# A nanobody against an Actinoplanes DUF222 domain-containing protein

An aspartate just past the end of a strand, next to a cysteine, is the landmark of this site, with aromatic side chains, a helix and an alanine-rich loop nearby. The target is a DUF222 domain-containing protein from Actinoplanes, possibly a single domain of it. Nothing here is measured: structures and outcomes alike are computational predictions.

Target sequence: MDFSRSGGFAGLDERLHIDADGTATVTRKGRAGKPVQLTTTQLAALRKALSDPALDAPADAPADPRACADAFQYEIRTPSWRGSADDCNPGTPAMQKVLSALTPLLQATS

Starting nanobody: QVQLQESGGGLVQPGGSLRLSCAASGSTSNIRITGWYRQDPGKGRELVALITFLGSIDYAGSVKGRFTISRDNAKNTVYLEMSSLKPEDTAVYYCNALALVPGRRHRHFWGQGTQVTVSS

Computed backbone of the complex, before any changes:
Amino acid sequence: MDFSRSGGFAGLDERLHIDADGTATVTRKGRAGKPVQLTTTQLAALRKALSDPALDAPADAPADPRACADAFQYEIRTPSWRGSADDCNPGTPAMQKVLSALTPLLQATS
Amino acid sequence: QVQLQESGGGLVQPGGSLRLSCAASGSTSNIRITGWYRQDPGKGRELVALITFLGSIDYAGSVKGRFTISRDNAKNTVYLEMSSLKPEDTAVYYCNALALVPGRRHRHFWGQGTQVTVSS
Repeated sequence: MDFSRSGGFAGLDERLHIDADGTATVTRKGRAGKPVQLTTTQLAALRKALSDPALDAPADAPADPRACADAFQYEIRTPSWRGSADDCNPGTPAMQKVLSALTPLLQATS
Repeated sequence: QVQLQESGGGLVQPGGSLRLSCAASGSTSNIRITGWYRQDPGKGRELVALITFLGSIDYAGSVKGRFTISRDNAKNTVYLEMSSLKPEDTAVYYCNALALVPGRRHRHFWGQGTQVTVSS
């Protein structure tokens, strides 16, 4: 699966790739870091969040599309699903759980 | 709707450390981004650090590696740990929250500011 975070004040461009065995690699502006094995707790939380059928619901319209110049943008891609959100419009509760499981993983590999 | 109270400012020597706190009250579940800004007299406010509802963190280049932002959700408080302080860090530091408000809009809420002075 692939997760990307972009934007913010510094213009970040970060991509997390997680293999089927739970090996995570973060790429920052085209530079890949060392692979890290996710813990069983991290993998279980991520798999549980990604299995929620509420993820198939369409995203609501943004609350105010002009409000969040400094927000981060998030994109998630699995073989069977994709979604997007940003910090001002973080999506459904199901999407928020997925994003909350993924965002800390970008910090752990830096 | 959201009230912010800063604390922890003061006078410190170069190389010293301070911890700022920003306690939020009111409609805190609607906060999307909390951040620290700083301002010299006669200048605009500049971003120092921010932390988002979804857990993303960003820093200004001038403080990266010296400052750490963190959040305690149980206390509705955001912290800025400042280390290796320089005279250039002297400013009024403001806490800011970007929050969802009625009418499907987002608005900025500001604290009153806390003075940080780095001087020998």

Numbering is sequential along each chain and follows no antibody scheme. The binder's CDR2 lies against that aspartate, Asp87, and the target's Phe72 and Tyr74, while CDR1 and CDR3 meet at target Cys88. All mutations are in the binder. Each mutant is built on and compared with the reference, the best design so far.

## 1. S56I, D58E and R105N

Predicted affinity after S56I, D58E and R105N stands far below that of the reference, and no reliable pose emerges. In CDR2, Ser56 hydrogen-bonds to target Arg5 and Tyr74, and Asp58 to the target backbone at Phe9 and Ala10; CDR3's Arg105 only grazes the target. The branched isoleucine or longer glutamate may fit poorly, but their effects cannot be separated.

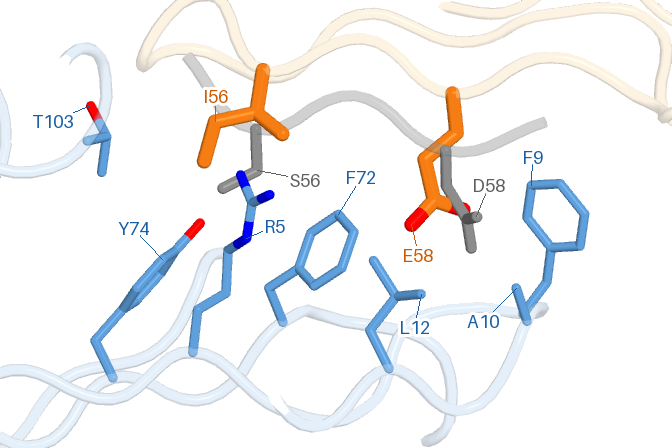
S56I and D58E near target Arg5, Phe9, Ala10 and Tyr74, with old side chains gray, new ones orange and target residues blue. In every panel, a dashed line is a polar contact in that particular model; the text follows the consensus of the predictions, so the two can differ.

## 2. T52G, L54A and R104K

T52G, L54A and R104K together probably impair binding, and the model cannot place this mutant with confidence. Glycine removes the Thr52 hydroxyl that bonds to target Asp87, and alanine shortens a side chain resting on target Tyr74, Pro90 and Leu99. Either CDR2 loss could matter, as could changing CDR3's Arg104 beside target Ala63.

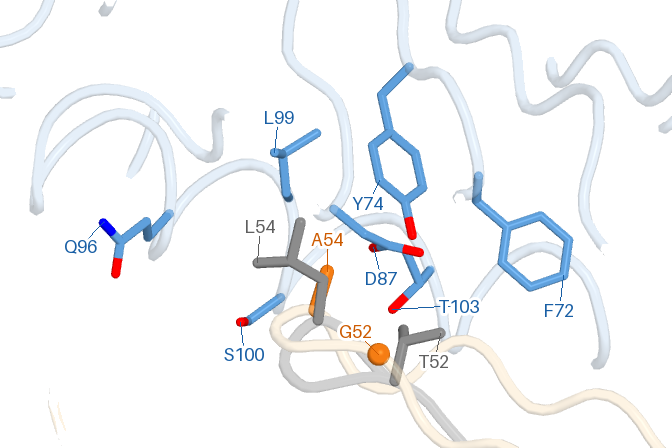
L54A and T52G near target Phe72, Tyr74, Asp87 and Leu99.

## 3. S56Y

With S56Y in place, the binder is predicted to underperform the reference badly, with no dependable pose. The small serine sits against target Arg5, Phe72 and Tyr74. Tyrosine keeps a hydroxyl but carries it on a large ring, for which I suspect there is no room.

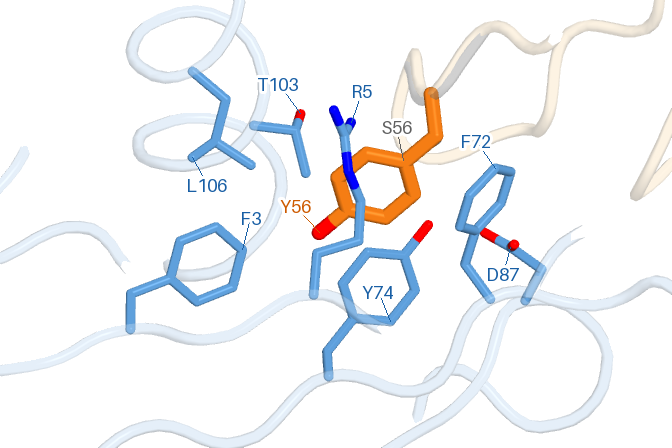
S56Y laid onto the reference pose, near target Arg5, Phe72 and Tyr74.

## 4. L54F, D58G and L100Y

Carrying L54F, D58G and L100Y, the binder forms a stronger predicted interaction than the reference, and this mutant replaces it. Phe54 keeps the leucine's contacts, adds packing on target Asp87 and Gln96, and makes a backbone hydrogen bond to Asp87. Gly58 gives up the aspartate's hydrogen bonds, and CDR3's Tyr100 has no lasting contact.

Elsewhere, the binder's Phe53 backbone now bonds to Asp87, its Arg32 bonds to the target's Cys88 backbone, and its Ile33 meets target Asp70. The ring at 54 is an appealing explanation, but the credit belongs to the set.

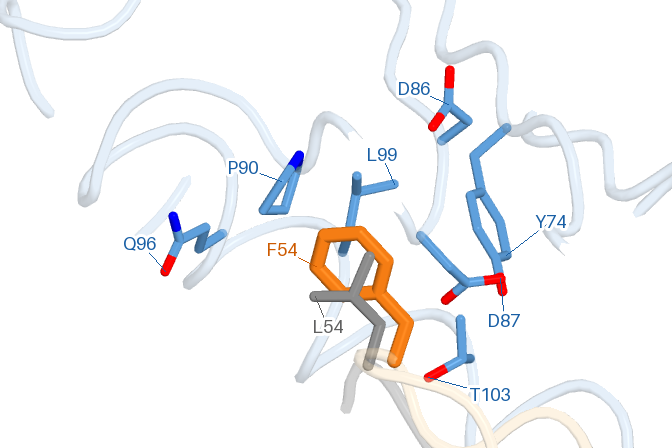
L54F among target Tyr74, Asp87, Pro90, Gln96 and Leu99.

## 5. F54W

For the F54W variant, computed binding is much weaker than that of the reference, and the pose is unresolved. Phe54 lies among target Tyr74, Pro90, Gln96 and Leu99. Tryptophan is also aromatic, but its fused rings are presumably too broad for this space.

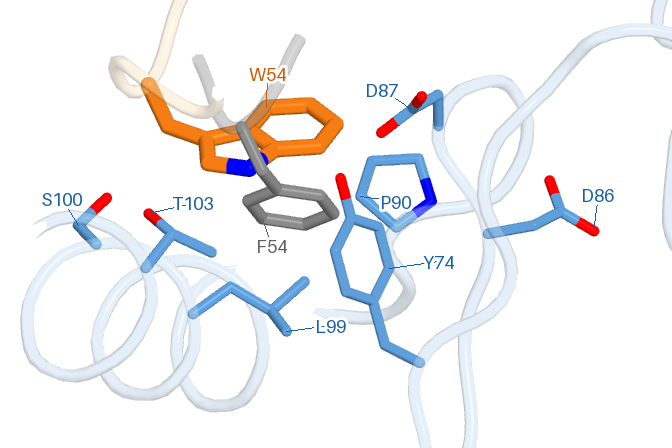
F54W near target Tyr74, Asp87, Pro90 and Leu99.

## 6. H106F

Expected affinity after H106F is about level with that of the reference, which stays. In CDR3, His106 packs on target Cys68 and Cys88 and hydrogen-bonds to the Cys88 backbone. Phenylalanine cannot make that bond and lies on target Ala63, Ala67 and Cys88. The backbone bond between binder Arg104 and target Asp64 also goes, so nonpolar packing seems to offset the polar losses.

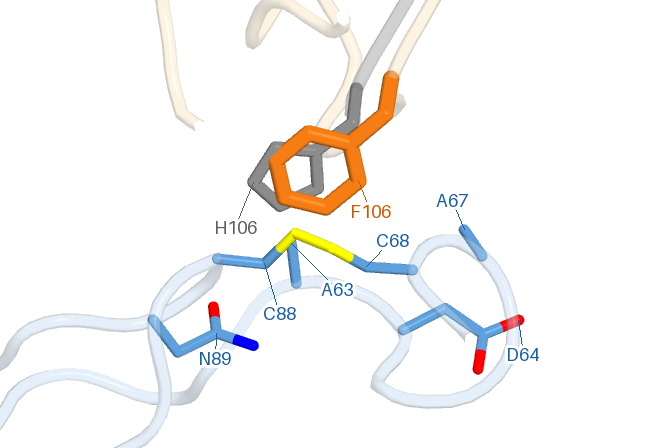
H106F near target Ala63, Ala67, Cys68 and Cys88.

## 7. F53I, F54L and H106F

F53I, F54L and H106F together probably make little difference to binding, and none is carried forward. Ile53 still packs on target Asp87 and Pro90 but loses Gln96 and the backbone bond to Asp87. Leu54 also lets go of Asp87, and position 106 behaves as in mutant 6. Aliphatic side chains evidently serve in this combination, though the contacts do not explain why the losses cost so little.

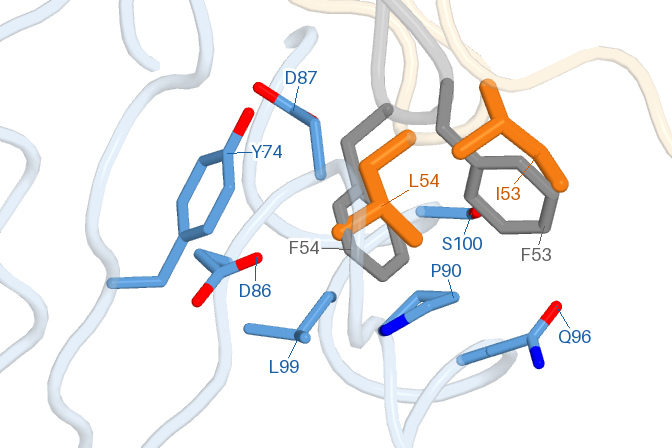
F54L and F53I near target Tyr74, Asp87, Pro90 and Gln96.

## 8. F54Y

With F54Y in place, the binder roughly matches the reference in predicted binding, so Phe54 stays. Tyrosine preserves the phenylalanine's contacts and adds a hydrogen bond to the target's Pro90 backbone. That bond may only repay the cost of taking the hydroxyl out of water.

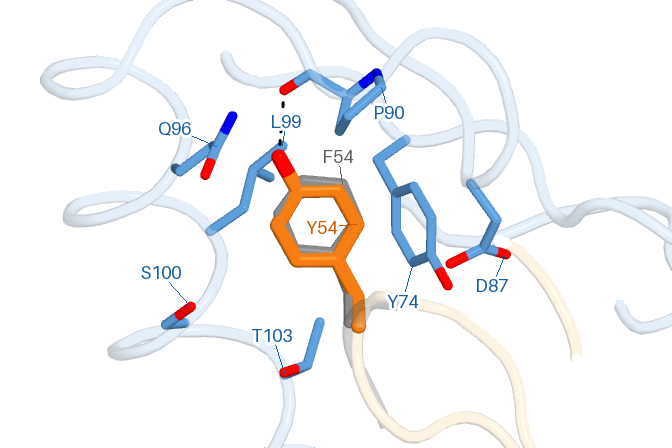
F54Y near target Tyr74, Pro90, Gln96 and Leu99.

## 9. I33A

Carrying I33A, the binder forms a far weaker modelled interaction than the reference and finds no convincing pose. CDR1's Ile33 packs on target Asp70 and Ala71. A lone methyl group probably leaves a gap there, or gives the binder's own loop too little support.

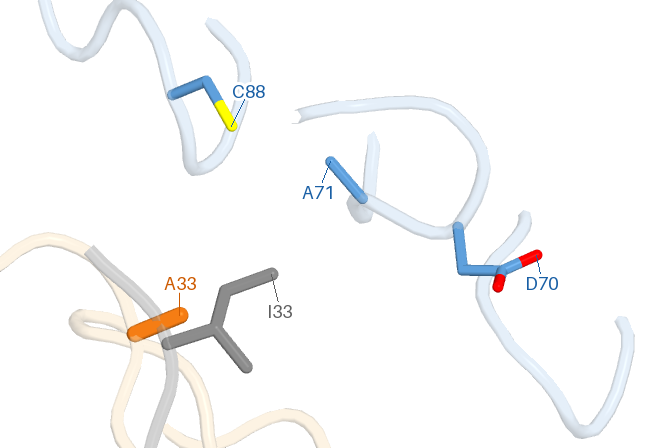
I33A near target Asp70, Ala71 and Cys88.

## 10. S56G and H106F

For the variant with S56G and H106F, predicted binding is stronger than that of the reference, and both mutations are carried forward. Gly56 surrenders the hydrogen bonds to target Arg5 and Tyr74 and only brushes Arg5 and Phe72. Phe106 packs on target Ala63 and Cys88, and binder Arg104 again loses its bond to target Asp64.

Since H106F alone was neutral, the gain points to glycine, at least alongside Phe106. It may relieve crowding or ease the CDR2 turn, which would also fit the result with tyrosine.

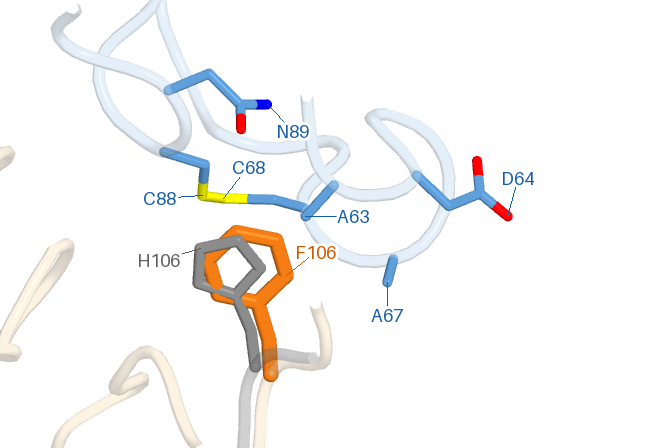
H106F near target Ala63, Asp64, Cys68 and Cys88.

## 11. L98V

Computed affinity after L98V stands above that of the reference, and this mutant takes over. Both side chains pack on target Cys68; the difference appears further along CDR3. Arg104 regains its backbone bond to target Asp64, and Phe106 adds packing on target Asp64 and Pro65. The shorter valine plausibly lets the loops settle closer together.

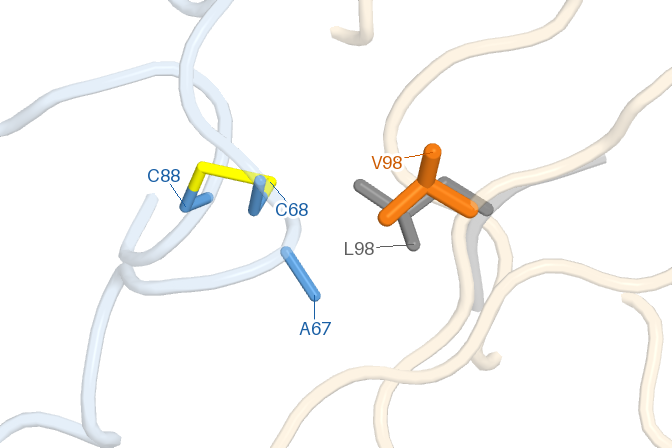
L98V near target Ala67, Cys68 and Cys88.

## 12. R32E and I57Y

R32E and I57Y probably impair binding severely, leaving no trustworthy pose. CDR1's Arg32 lies along target Asp87, Cys88 and Pro90 and bonds to the Cys88 backbone, whereas CDR2's Ile57 is peripheral. Glutamate would lose that bond and put negative charge beside Asp87. It is my main suspect, though the tyrosine may contribute.

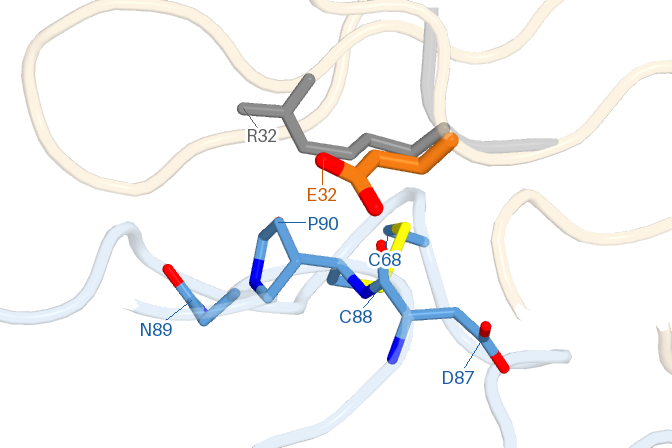
R32E laid onto the reference pose, near target Asp87, Cys88 and Pro90.

## 13. R32F, T52M and F53N

With R32F, T52M and F53N in place, the binder is expected to fall far short of the reference, and its placement is uncertain. All three positions touch target Asp87. The mutations remove the hydrogen-bonding groups of Arg32 and Thr52 and the ring lying on target Pro90 and Gln96, so no single cause stands out.

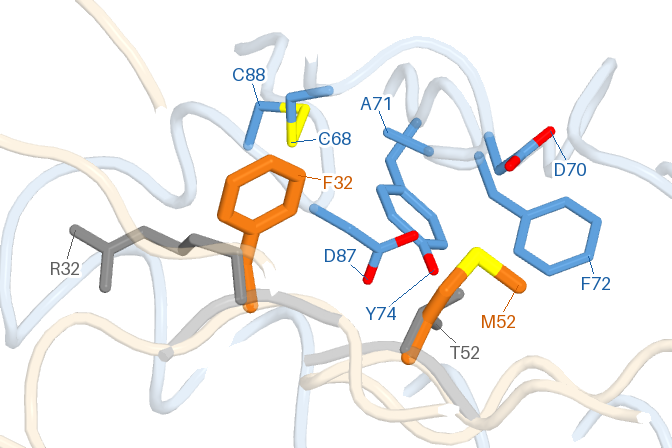
T52M and R32F laid onto the reference pose, near target Phe72, Asp87 and Cys88.

## 14. F54H

Carrying F54H, the binder forms a much weaker predicted interaction than the reference, with no settled pose. Histidine's smaller, more polar ring is likely a poor partner for the nonpolar faces of target Tyr74, Pro90 and Leu99, which Phe54 covers.

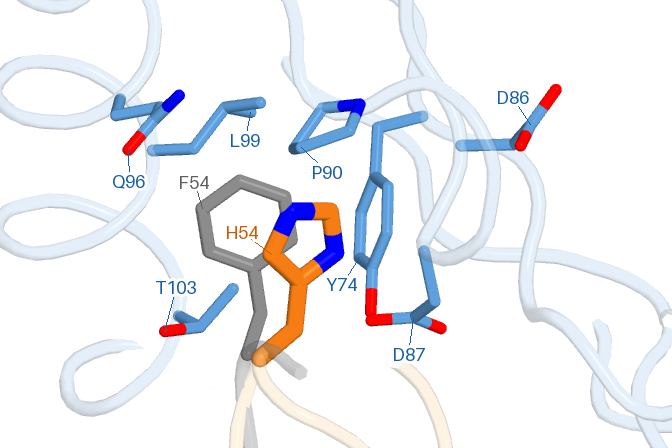
F54H laid onto the reference pose, near target Tyr74, Pro90 and Leu99.

## 15. F53P, F54N and Y100F

For the variant with F53P, F54N and Y100F, modelled binding is far weaker than that of the reference, and no clear pose results. Proline lacks the backbone NH available for bonding to target Asp87, and asparagine brings a polar amide to the patch around target Leu99. Both look more disruptive than removing the hydroxyl from Tyr100, now resting on target Ala63, but neither is isolated.

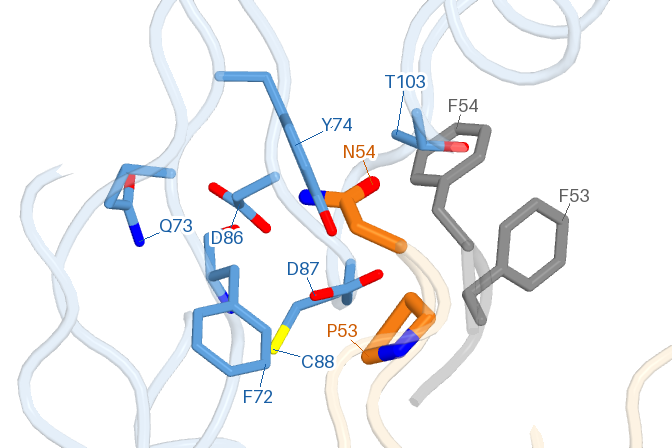
F54N and F53P laid onto the reference pose, near target Tyr74, Asp86 and Asp87.

## 16. I33F, F53D and V98M

Predicted affinity after I33F, F53D and V98M lies far below that of the reference, and the complex cannot be modelled reliably. Ile33 and Val98 both touch target Cys68, so enlarging them may crowd that loop. Replacing Phe53 with aspartate also sets a like charge beside target Asp87. Any of these could be responsible.

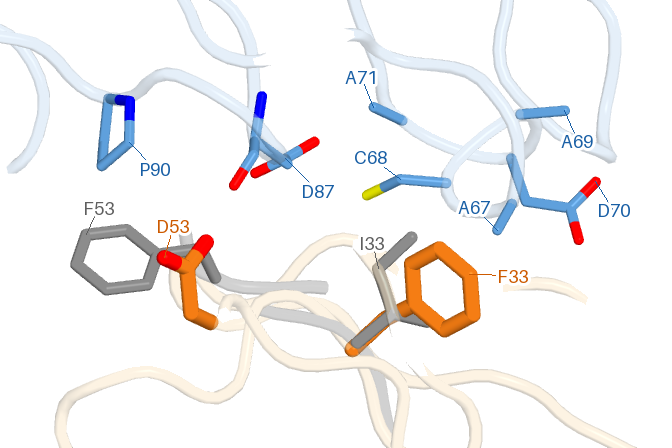
F53D and I33F laid onto the reference pose, near target Cys68, Asp70, Asp87 and Pro90.

## 17. F54L

F54L probably weakens binding greatly. Leucine still packs on target Tyr74, Pro90 and Leu99, but it loses Gln96, and the neighbouring Phe53 loses both its packing and its backbone bond to target Asp87. New contacts from Leu54 to target Asp87 and Thr103, and from binder Arg104 to target Ala61, apparently do not compensate. Mutant 7 tolerated leucine despite similar losses, so the contacts do not fully explain the drop, and the surrounding sequence seems to matter.

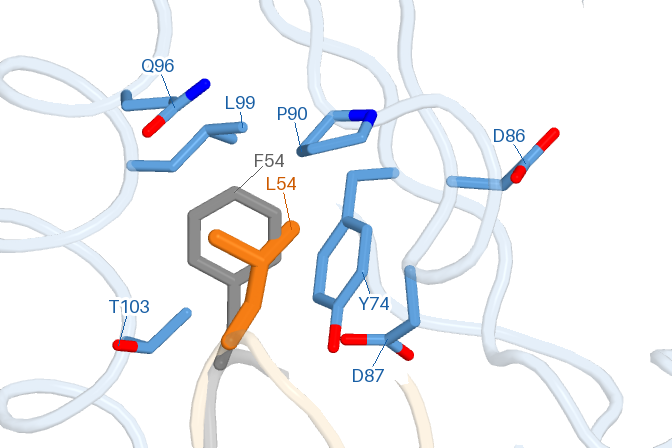
F54L near target Tyr74, Asp87, Pro90, Gln96 and Leu99.

## 18. V98S

With V98S in place, the binder is predicted to perform about as well as the reference, which is retained. Serine keeps the contact with target Cys68 and adds a hydrogen bond to the target's Ala67 backbone. Small size seems to count for more here than hydrophobicity.

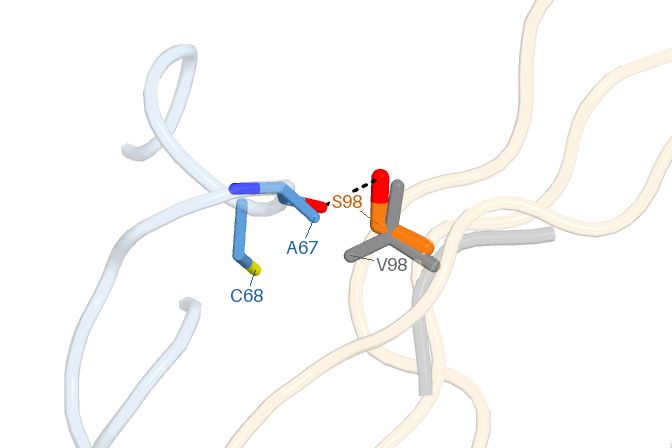
V98S near target Ala67 and Cys68.

## What this target wants

The best design is mutant 11, carrying L54F, S56G, D58G, L98V, L100Y and H106F. Its predicted binding is far better than that of the starting nanobody, though the modelled interface is only moderately certain.

Final nanobody: QVQLQESGGGLVQPGGSLRLSCAASGSTSNIRITGWYRQDPGKGRELVALITFFGGIGYAGSVKGRFTISRDNAKNTVYLEMSSLKPEDTAVYYCNAVAYVPGRRFRHFWGQGTQVTVSS

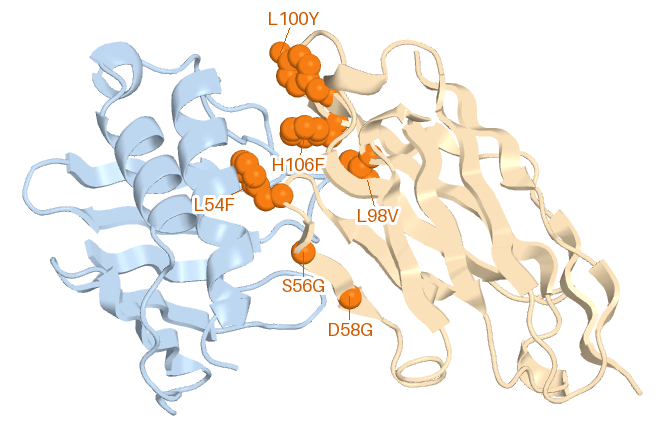
The whole final complex, with the target pale blue, the binder pale orange and side chains that differ from the start as orange spheres.

The predictions favor a binder that surrounds target Asp87 and Cys88 with hydrogen bonds, from Arg32, the Thr52 hydroxyl and the backbone at 53 and 54. Position 53 does well with a nonpolar side chain over target Pro90. At 54, against target Tyr74, Pro90 and Leu99, they favor phenylalanine, with tyrosine about as good and leucine dependent on context. They also favor isoleucine at 33, glycine at 56 and a small residue, valine or serine, at 98. Phe106 suits the target loop from Ala63 to Cys68, though it brings no gain alone, and Gly58 and Tyr100 are never tested singly.

The clearest things to avoid are tryptophan or histidine at 54, a bulky ring at 56 and truncation at 33. Acidic residues facing target Asp87 also look unfavorable, although that evidence comes only from combined mutations.